# Design review: an antibody Fv against a Nocardia TrmB family regulator

An arginine near the target's C terminus stood out at the site, its long, charged side chain set in a helical stretch with two tyrosines and an aspartate. The target was a TrmB family transcriptional regulator from Nocardia, possibly a single domain of it. All structures and shifts in binding described here were computed, and none was checked by experiment.

Target sequence: MAFAEPEAKVLGALSTLDPSQALTARQLCRAIRLPENSIHRVLLRFSRTGLAMSTLQGPARWRCTDCGRLAITRPVYSDYVRTRP

Starting design: VH: EVQLQESGPSLVKPSQTLSLTCSVTGDSRDIGLYSWIRKFPGNKLEYMGYILDPDVTGYHPSLKSRISITRDTSKNQHYLQLSSVTTEDTATYYCANTWRDYWGEGTLVTVSA VL: DIVLTQSPATLSVTPGDSVSLSCRASQSIRVFLHWYQQKSHESPRLLIKYASQLVSGIPSRFSGSGSGTDFTLSINSVETEDFGMYFCQQTLKGIRTFGGGTKLEIK

In silico complex, binder last:
Amino acid sequence: MAFAEPEAKVLGALSTLDPSQALTARQLCRAIRLPENSIHRVLLRFSRTGLAMSTLQGPARWRCTDCGRLAITRPVYSDYVRTRP
Amino acid sequence: EVQLQESGPSLVKPSQTLSLTCSVTGDSRDIGLYSWIRKFPGNKLEYMGYILDPDVTGYHPSLKSRISITRDTSKNQHYLQLSSVTTEDTATYYCANTWRDYWGEGTLVTVSA
Amino acid sequence: DIVLTQSPATLSVTPGDSVSLSCRASQSIRVFLHWYQQKSHESPRLLIKYASQLVSGIPSRFSGSGSGTDFTLSINSVETEDFGMYFCQQTLKGIRTFGGGTKLEIK
């Protein structure tokens, strides 16, 4: 699976946190400085593919799943990081 | 490219609050995850904590009662405050973006009467 | 709390020797183990991420292996520029933690 820059940044930010922490799309927008619409599209894609999940109560708060944590250890993710300064 | 620079006092008296600033310059389009790490005499490293968002921080359990990491996005600066310091807090303090392995040069802070 | 134990504390070698540095975790950290180098008067530098992935720009004489609790950093044919401190770091759970370090020094 190849990651585009928005996907890699969202997954990176979520995977950094303690497993009990979760972020809103607005917090992600501030942290990785991408348009909120792009972040929402990524989060929905990750929900469908099992890389992230959201809370059911209040504003949606997103966290990385175990599958998402494994994805960041794979060469395809590492290749993205390697090609950026 | 991103550059980080620590600044603050090099000498702090016991019981005072250590306050350091991390200034970030250059293109910071990467993830805004910033960390504070210190190296003690004897070459031991301690990850003190991180800030990702004003409401999202994580701290070393042994420091939770005395540490605060904050940021000012308009100045592109991150701040470390460590209260009630003792001589055991003498260390070189680094700010870093560990996502991309960017580190400041570090600043030595000596805690001494 | 995950404790990382590095051994040996000090390793004295002659340039050209091949060496292995050990890092052991108190509980499984899968592959969430990274290796840093810190030379005198420099900031730490990431060498290996996720146990075995060599960071771009790091010489190929460095390699990493292991998973779970036992990890190894190997340096094939040590060069004079390699002397300094080496730290492992885990990022699986809680606040990230460093091992106690191994000092690589000239014999």

HC and LC mark the binder's heavy and light chain residues, and unprefixed residues are the target's. Numbering is sequential along each chain. The baseline was the best design so far.

## 1. HC D55G

HC D55G, in CDR-H2, was predicted to be neutral and was not kept. The aspartate had only grazed Gln27 and Arg30. Glycine made no steady contact, but HC Pro54 settled against both, perhaps compensating, while CDR-H1 exchanged some contacts.

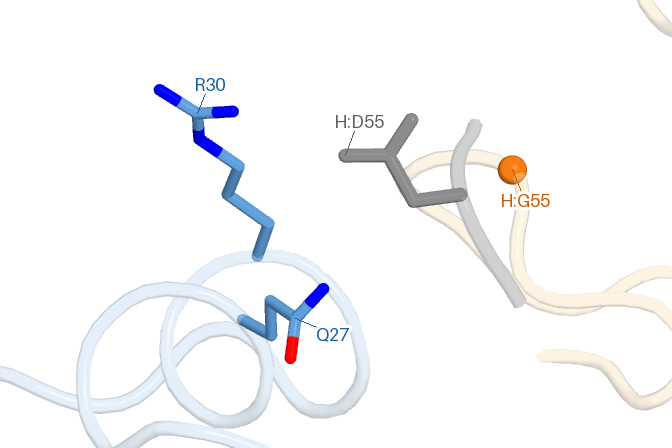
HC D55G near Gln27 and Arg30, with the old side chain gray, the new residue orange and target residues blue. In every panel, a dashed line is a polar contact in that particular model; the text counts only contacts that most of the models share.

## 2. LC G94S

LC G94S, in CDR-L3, ranked higher and became the baseline. Where glycine had brushed Asp18, serine hydrogen-bonded to it through both side chain and backbone and rested against Leu17. These bonds probably helped, although other contacts shifted too, including a new salt bridge from LC Lys49 to Asp79.

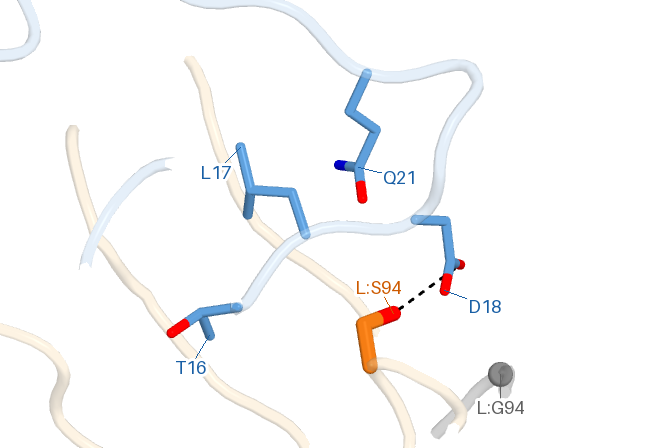
LC G94S with Thr16, Leu17, Asp18 and Gln21, the old binder superimposed on the new pose.

## 3. LC K93S

With LC K93S, in CDR-L3, computed binding held level, and the baseline stood. Both side chains only skimmed Asp18, suggesting little role for either. Elsewhere, LC Arg30 gained a salt bridge to Asp66 while LC Lys49 lost its bridge to Asp79.

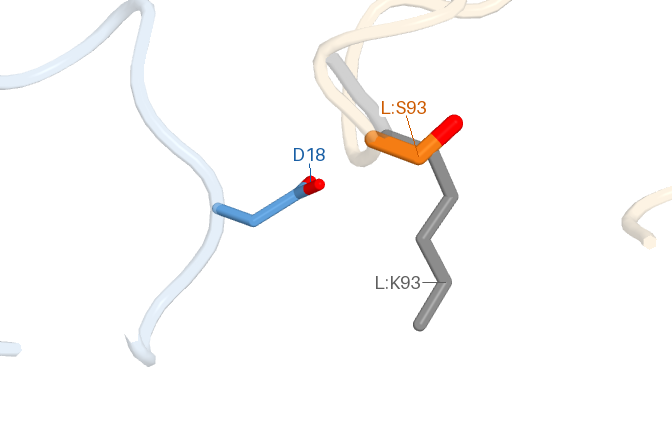
LC K93S beside Asp18.

## 4. HC D53W

HC D53W, in CDR-H2, was predicted to destabilize the complex greatly and was dropped. The aspartate had touched Gln27 and formed a salt bridge with Arg30. The variant could not be placed reliably, plausibly because tryptophan removed the charge pair and added a bulky ring.

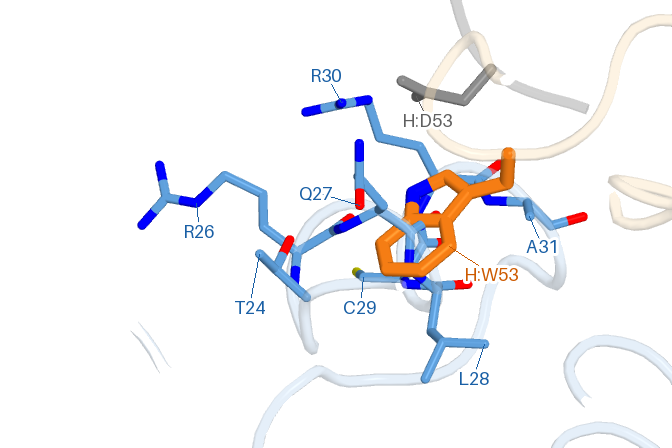
HC D53W overlaid on the earlier pose, near Gln27, Arg30 and Ala31.

## 5. HC L33N

HC L33N, in CDR-H1, ranked far lower and was discarded. Leucine had lain against Thr16, and no dependable pose emerged with asparagine. A polar amide may have been a poor substitute for nonpolar packing there.

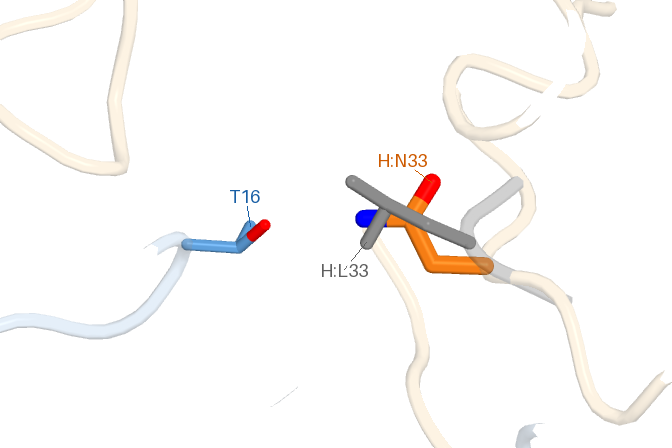
HC L33N overlaid on the earlier pose, beside Thr16.

## 6. LC S94I

LC S94I made the design much less likely to bind, by the model, so serine stayed. The variant's placement was uncertain. Isoleucine lacks the hydroxyl that had bonded to Asp18, and its branched side chain may have crowded the loop around Leu17.

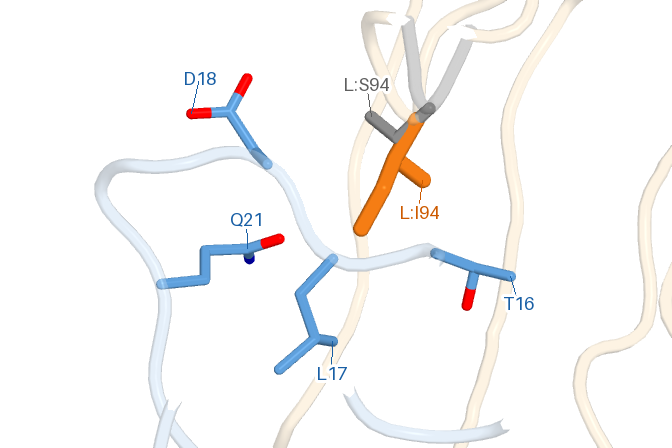
LC S94I with Thr16, Leu17, Asp18 and Gln21.

## 7. HC R100K

HC R100K, in CDR-H3, ranked about the same and was not adopted. Arginine had hydrogen-bonded to the backbones of Val81 and Arg84 and, through its own backbone, to Arg82. Lysine simply leaned on Thr83, which suggested that those bonds brought little net benefit.

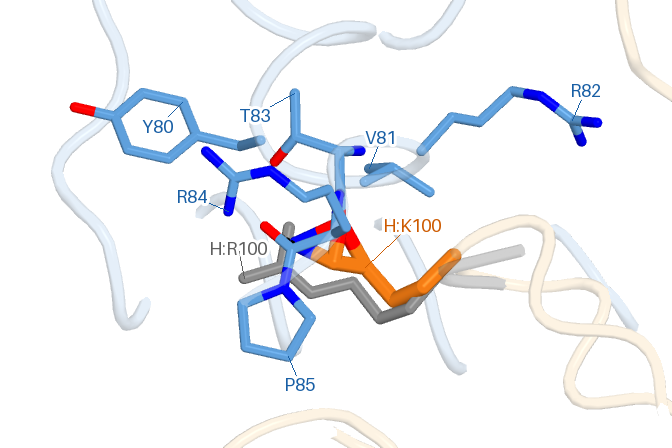
HC R100K beside the target stretch from Tyr80 to Pro85.

## 8. LC L92R

LC L92R, in CDR-L3, sent computed binding sharply down and was rejected. Leucine had made only glancing contact with Arg69, and the variant had no trustworthy pose. Repulsion between the two arginines was a possible cause.

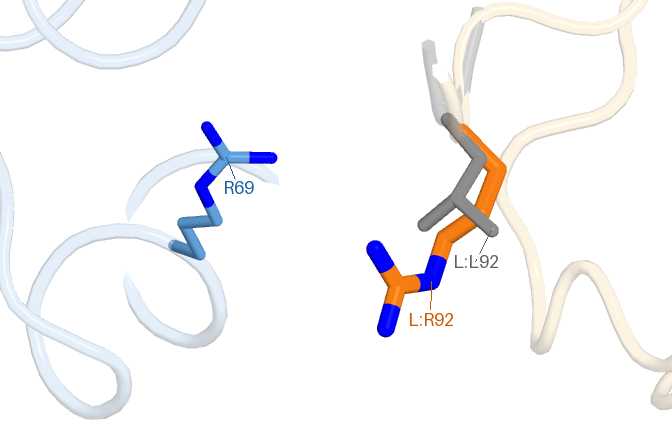
LC L92R overlaid on the earlier pose, beside Arg69.

## 9. LC S94R

LC S94R was predicted to be strongly deleterious, and serine again stayed. Although arginine could in principle pair with Asp18, no reliable arrangement replaced serine's hydrogen bonds. Together with glycine and isoleucine, this pointed to a tight space suited to a small hydrogen-bond donor.

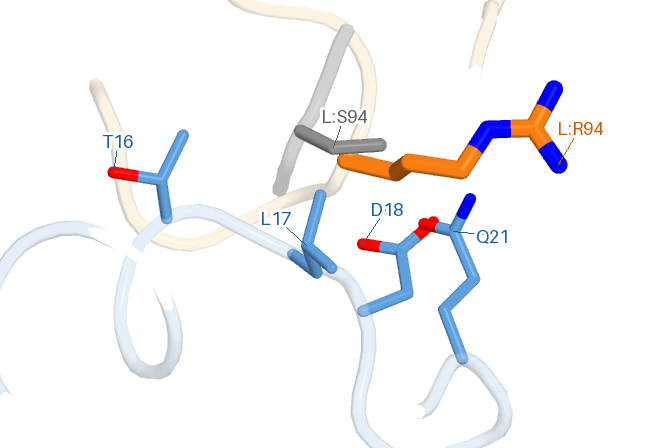
LC S94R overlaid on the earlier pose, with Thr16, Leu17, Asp18 and Gln21.

## 10. LC K49H

The framework edit LC K49H ranked far lower and was set aside. Lysine had formed a salt bridge with Asp79, bonded to the Ser78 backbone and lain along Ser78 and Arg82. The variant's pose was unresolved, but histidine, shorter and mostly uncharged, probably could not reproduce those contacts.

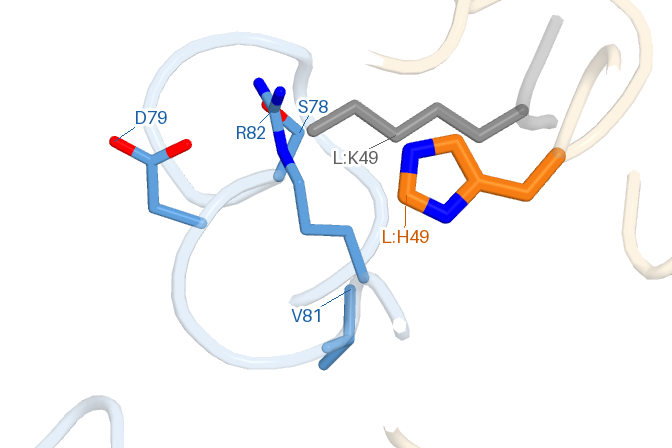
LC K49H with Ser78, Asp79, Val81 and Arg82.

## 11. LC T91D

LC T91D, in CDR-L3, was predicted to stabilize the complex and joined LC G94S in the baseline. Threonine had held no steady target contact in the preceding baseline, whereas aspartate formed a salt bridge with Arg82. The gain likely came from giving that arginine an opposite charge with little added bulk.

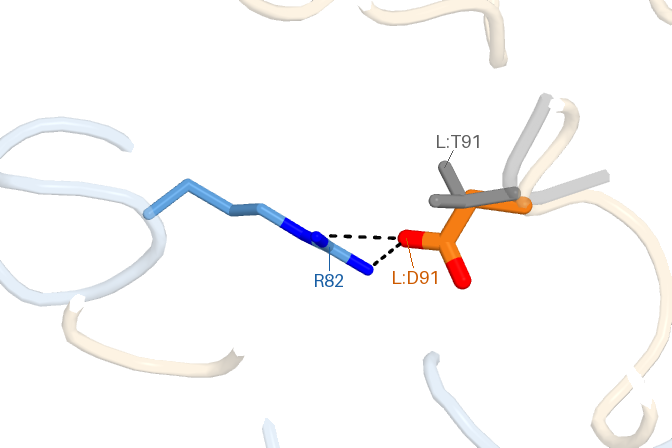
LC T91D beside Arg82.

## 12. LC R30Y

After LC R30Y, in CDR-L1, computed binding went down steeply, so arginine was retained. It had lightly touched Asp66 and Arg69. Tyrosine made no lasting contact, though HC Trp99 gained one with Thr16. Lost attraction to Asp66 may have contributed, but such faint contacts did not explain so large a drop.

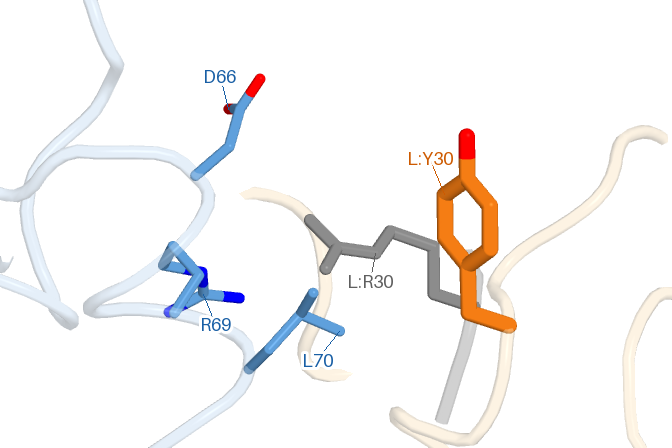
LC R30Y with Asp66, Arg69 and Leu70.

## 13. HC R29Y

HC R29Y, in CDR-H1, left the design less likely to bind, by the model, and was not kept. Arginine had lacked a steady partner in this baseline. Tyrosine grazed Arg33 and HC Trp99 picked up Ile32, changes that did not account for the decline.

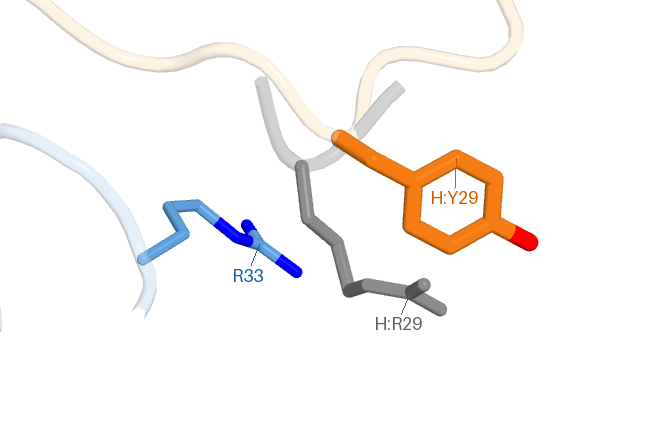
HC R29Y beside Arg33.

## 14. LC F32D

LC F32D, in CDR-L1, was predicted to destabilize the complex severely and was dropped. The phenyl ring had covered Arg69, Ile72 and Thr73, and the variant could not be positioned with confidence. Any attraction between aspartate and Arg69 apparently failed to replace that broad nonpolar surface.

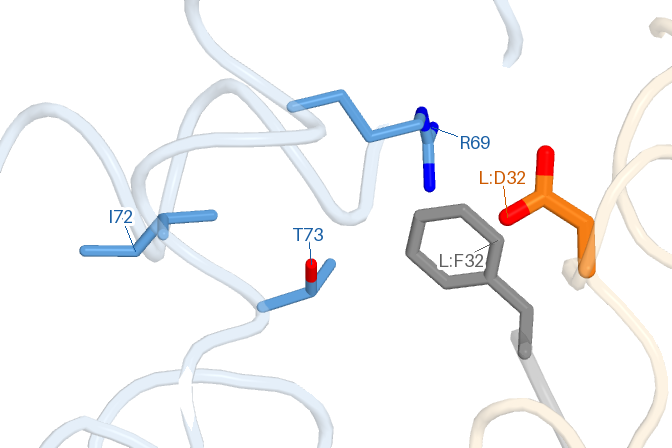
LC F32D with Arg69, Ile72 and Thr73.

## 15. HC R100M

HC R100M was predicted to be beneficial and entered the baseline. By then, arginine only skirted Tyr80, Thr83 and Arg84, and methionine made no steady contact. Elsewhere, HC Arg29 engaged Tyr80 and HC Trp99 reached Thr16, while hydrogen bonds to the Ala31 and Ser78 backbones were lost. Removing a positive charge near Arg82 and Arg84 may have eased repulsion. That would fit the neutral result for lysine, although it came from an earlier baseline.

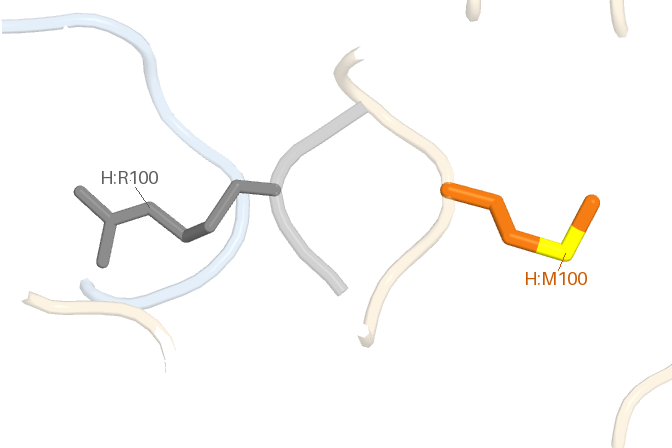
HC R100M, the old binder superimposed on the new pose, with no target residue close enough to draw.

## The final design and what the target wants

The best design combined LC G94S/T91D with HC R100M. It ranked far higher than the start, and its interface was predicted with confidence.

Final design: VH: EVQLQESGPSLVKPSQTLSLTCSVTGDSRDIGLYSWIRKFPGNKLEYMGYILDPDVTGYHPSLKSRISITRDTSKNQHYLQLSSVTTEDTATYYCANTWMDYWGEGTLVTVSA VL: DIVLTQSPATLSVTPGDSVSLSCRASQSIRVFLHWYQQKSHESPRLLIKYASQLVSGIPSRFSGSGSGTDFTLSINSVETEDFGMYFCQQDLKSIRTFGGGTKLEIK

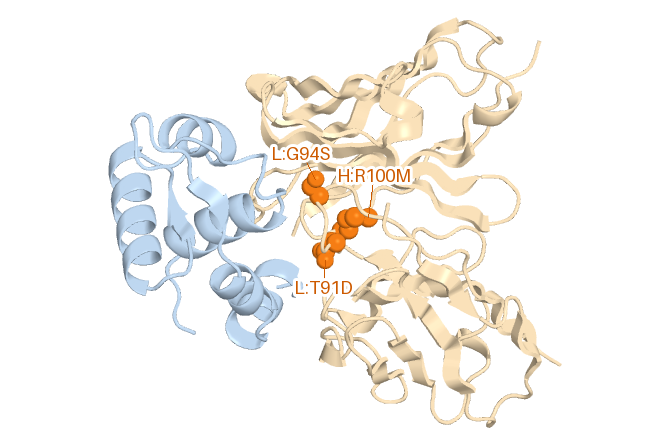
The whole final complex, with the target pale blue, the binder pale orange and side chains that differ from the start as orange spheres.

The predictions favored surrounding Arg82, with an acid at LC 91, a hydrogen bond from LC His34 and aromatic packing from HC Trp99 and LC Tyr50, though only the acid's position was tested. They also favored matched charges elsewhere: aspartate at HC 53 for Arg30, and lysine at LC 49 for Asp79. Asp18 was best served by a small hydroxyl side chain at LC 94, and the Arg69, Ile72 and Thr73 patch by an aromatic ring at LC 32. Leucine was preferred at HC 33 and LC 92, and uncharged methionine at HC 100.

The predictions disfavored bulk at LC 94 or HC 53, polar replacements at LC 32 or HC 33, histidine at LC 49 and a positive charge at LC 92. They also weighed against tyrosine in place of LC Arg30 or HC Arg29, so sparse contact with the target did not make a position safe to change.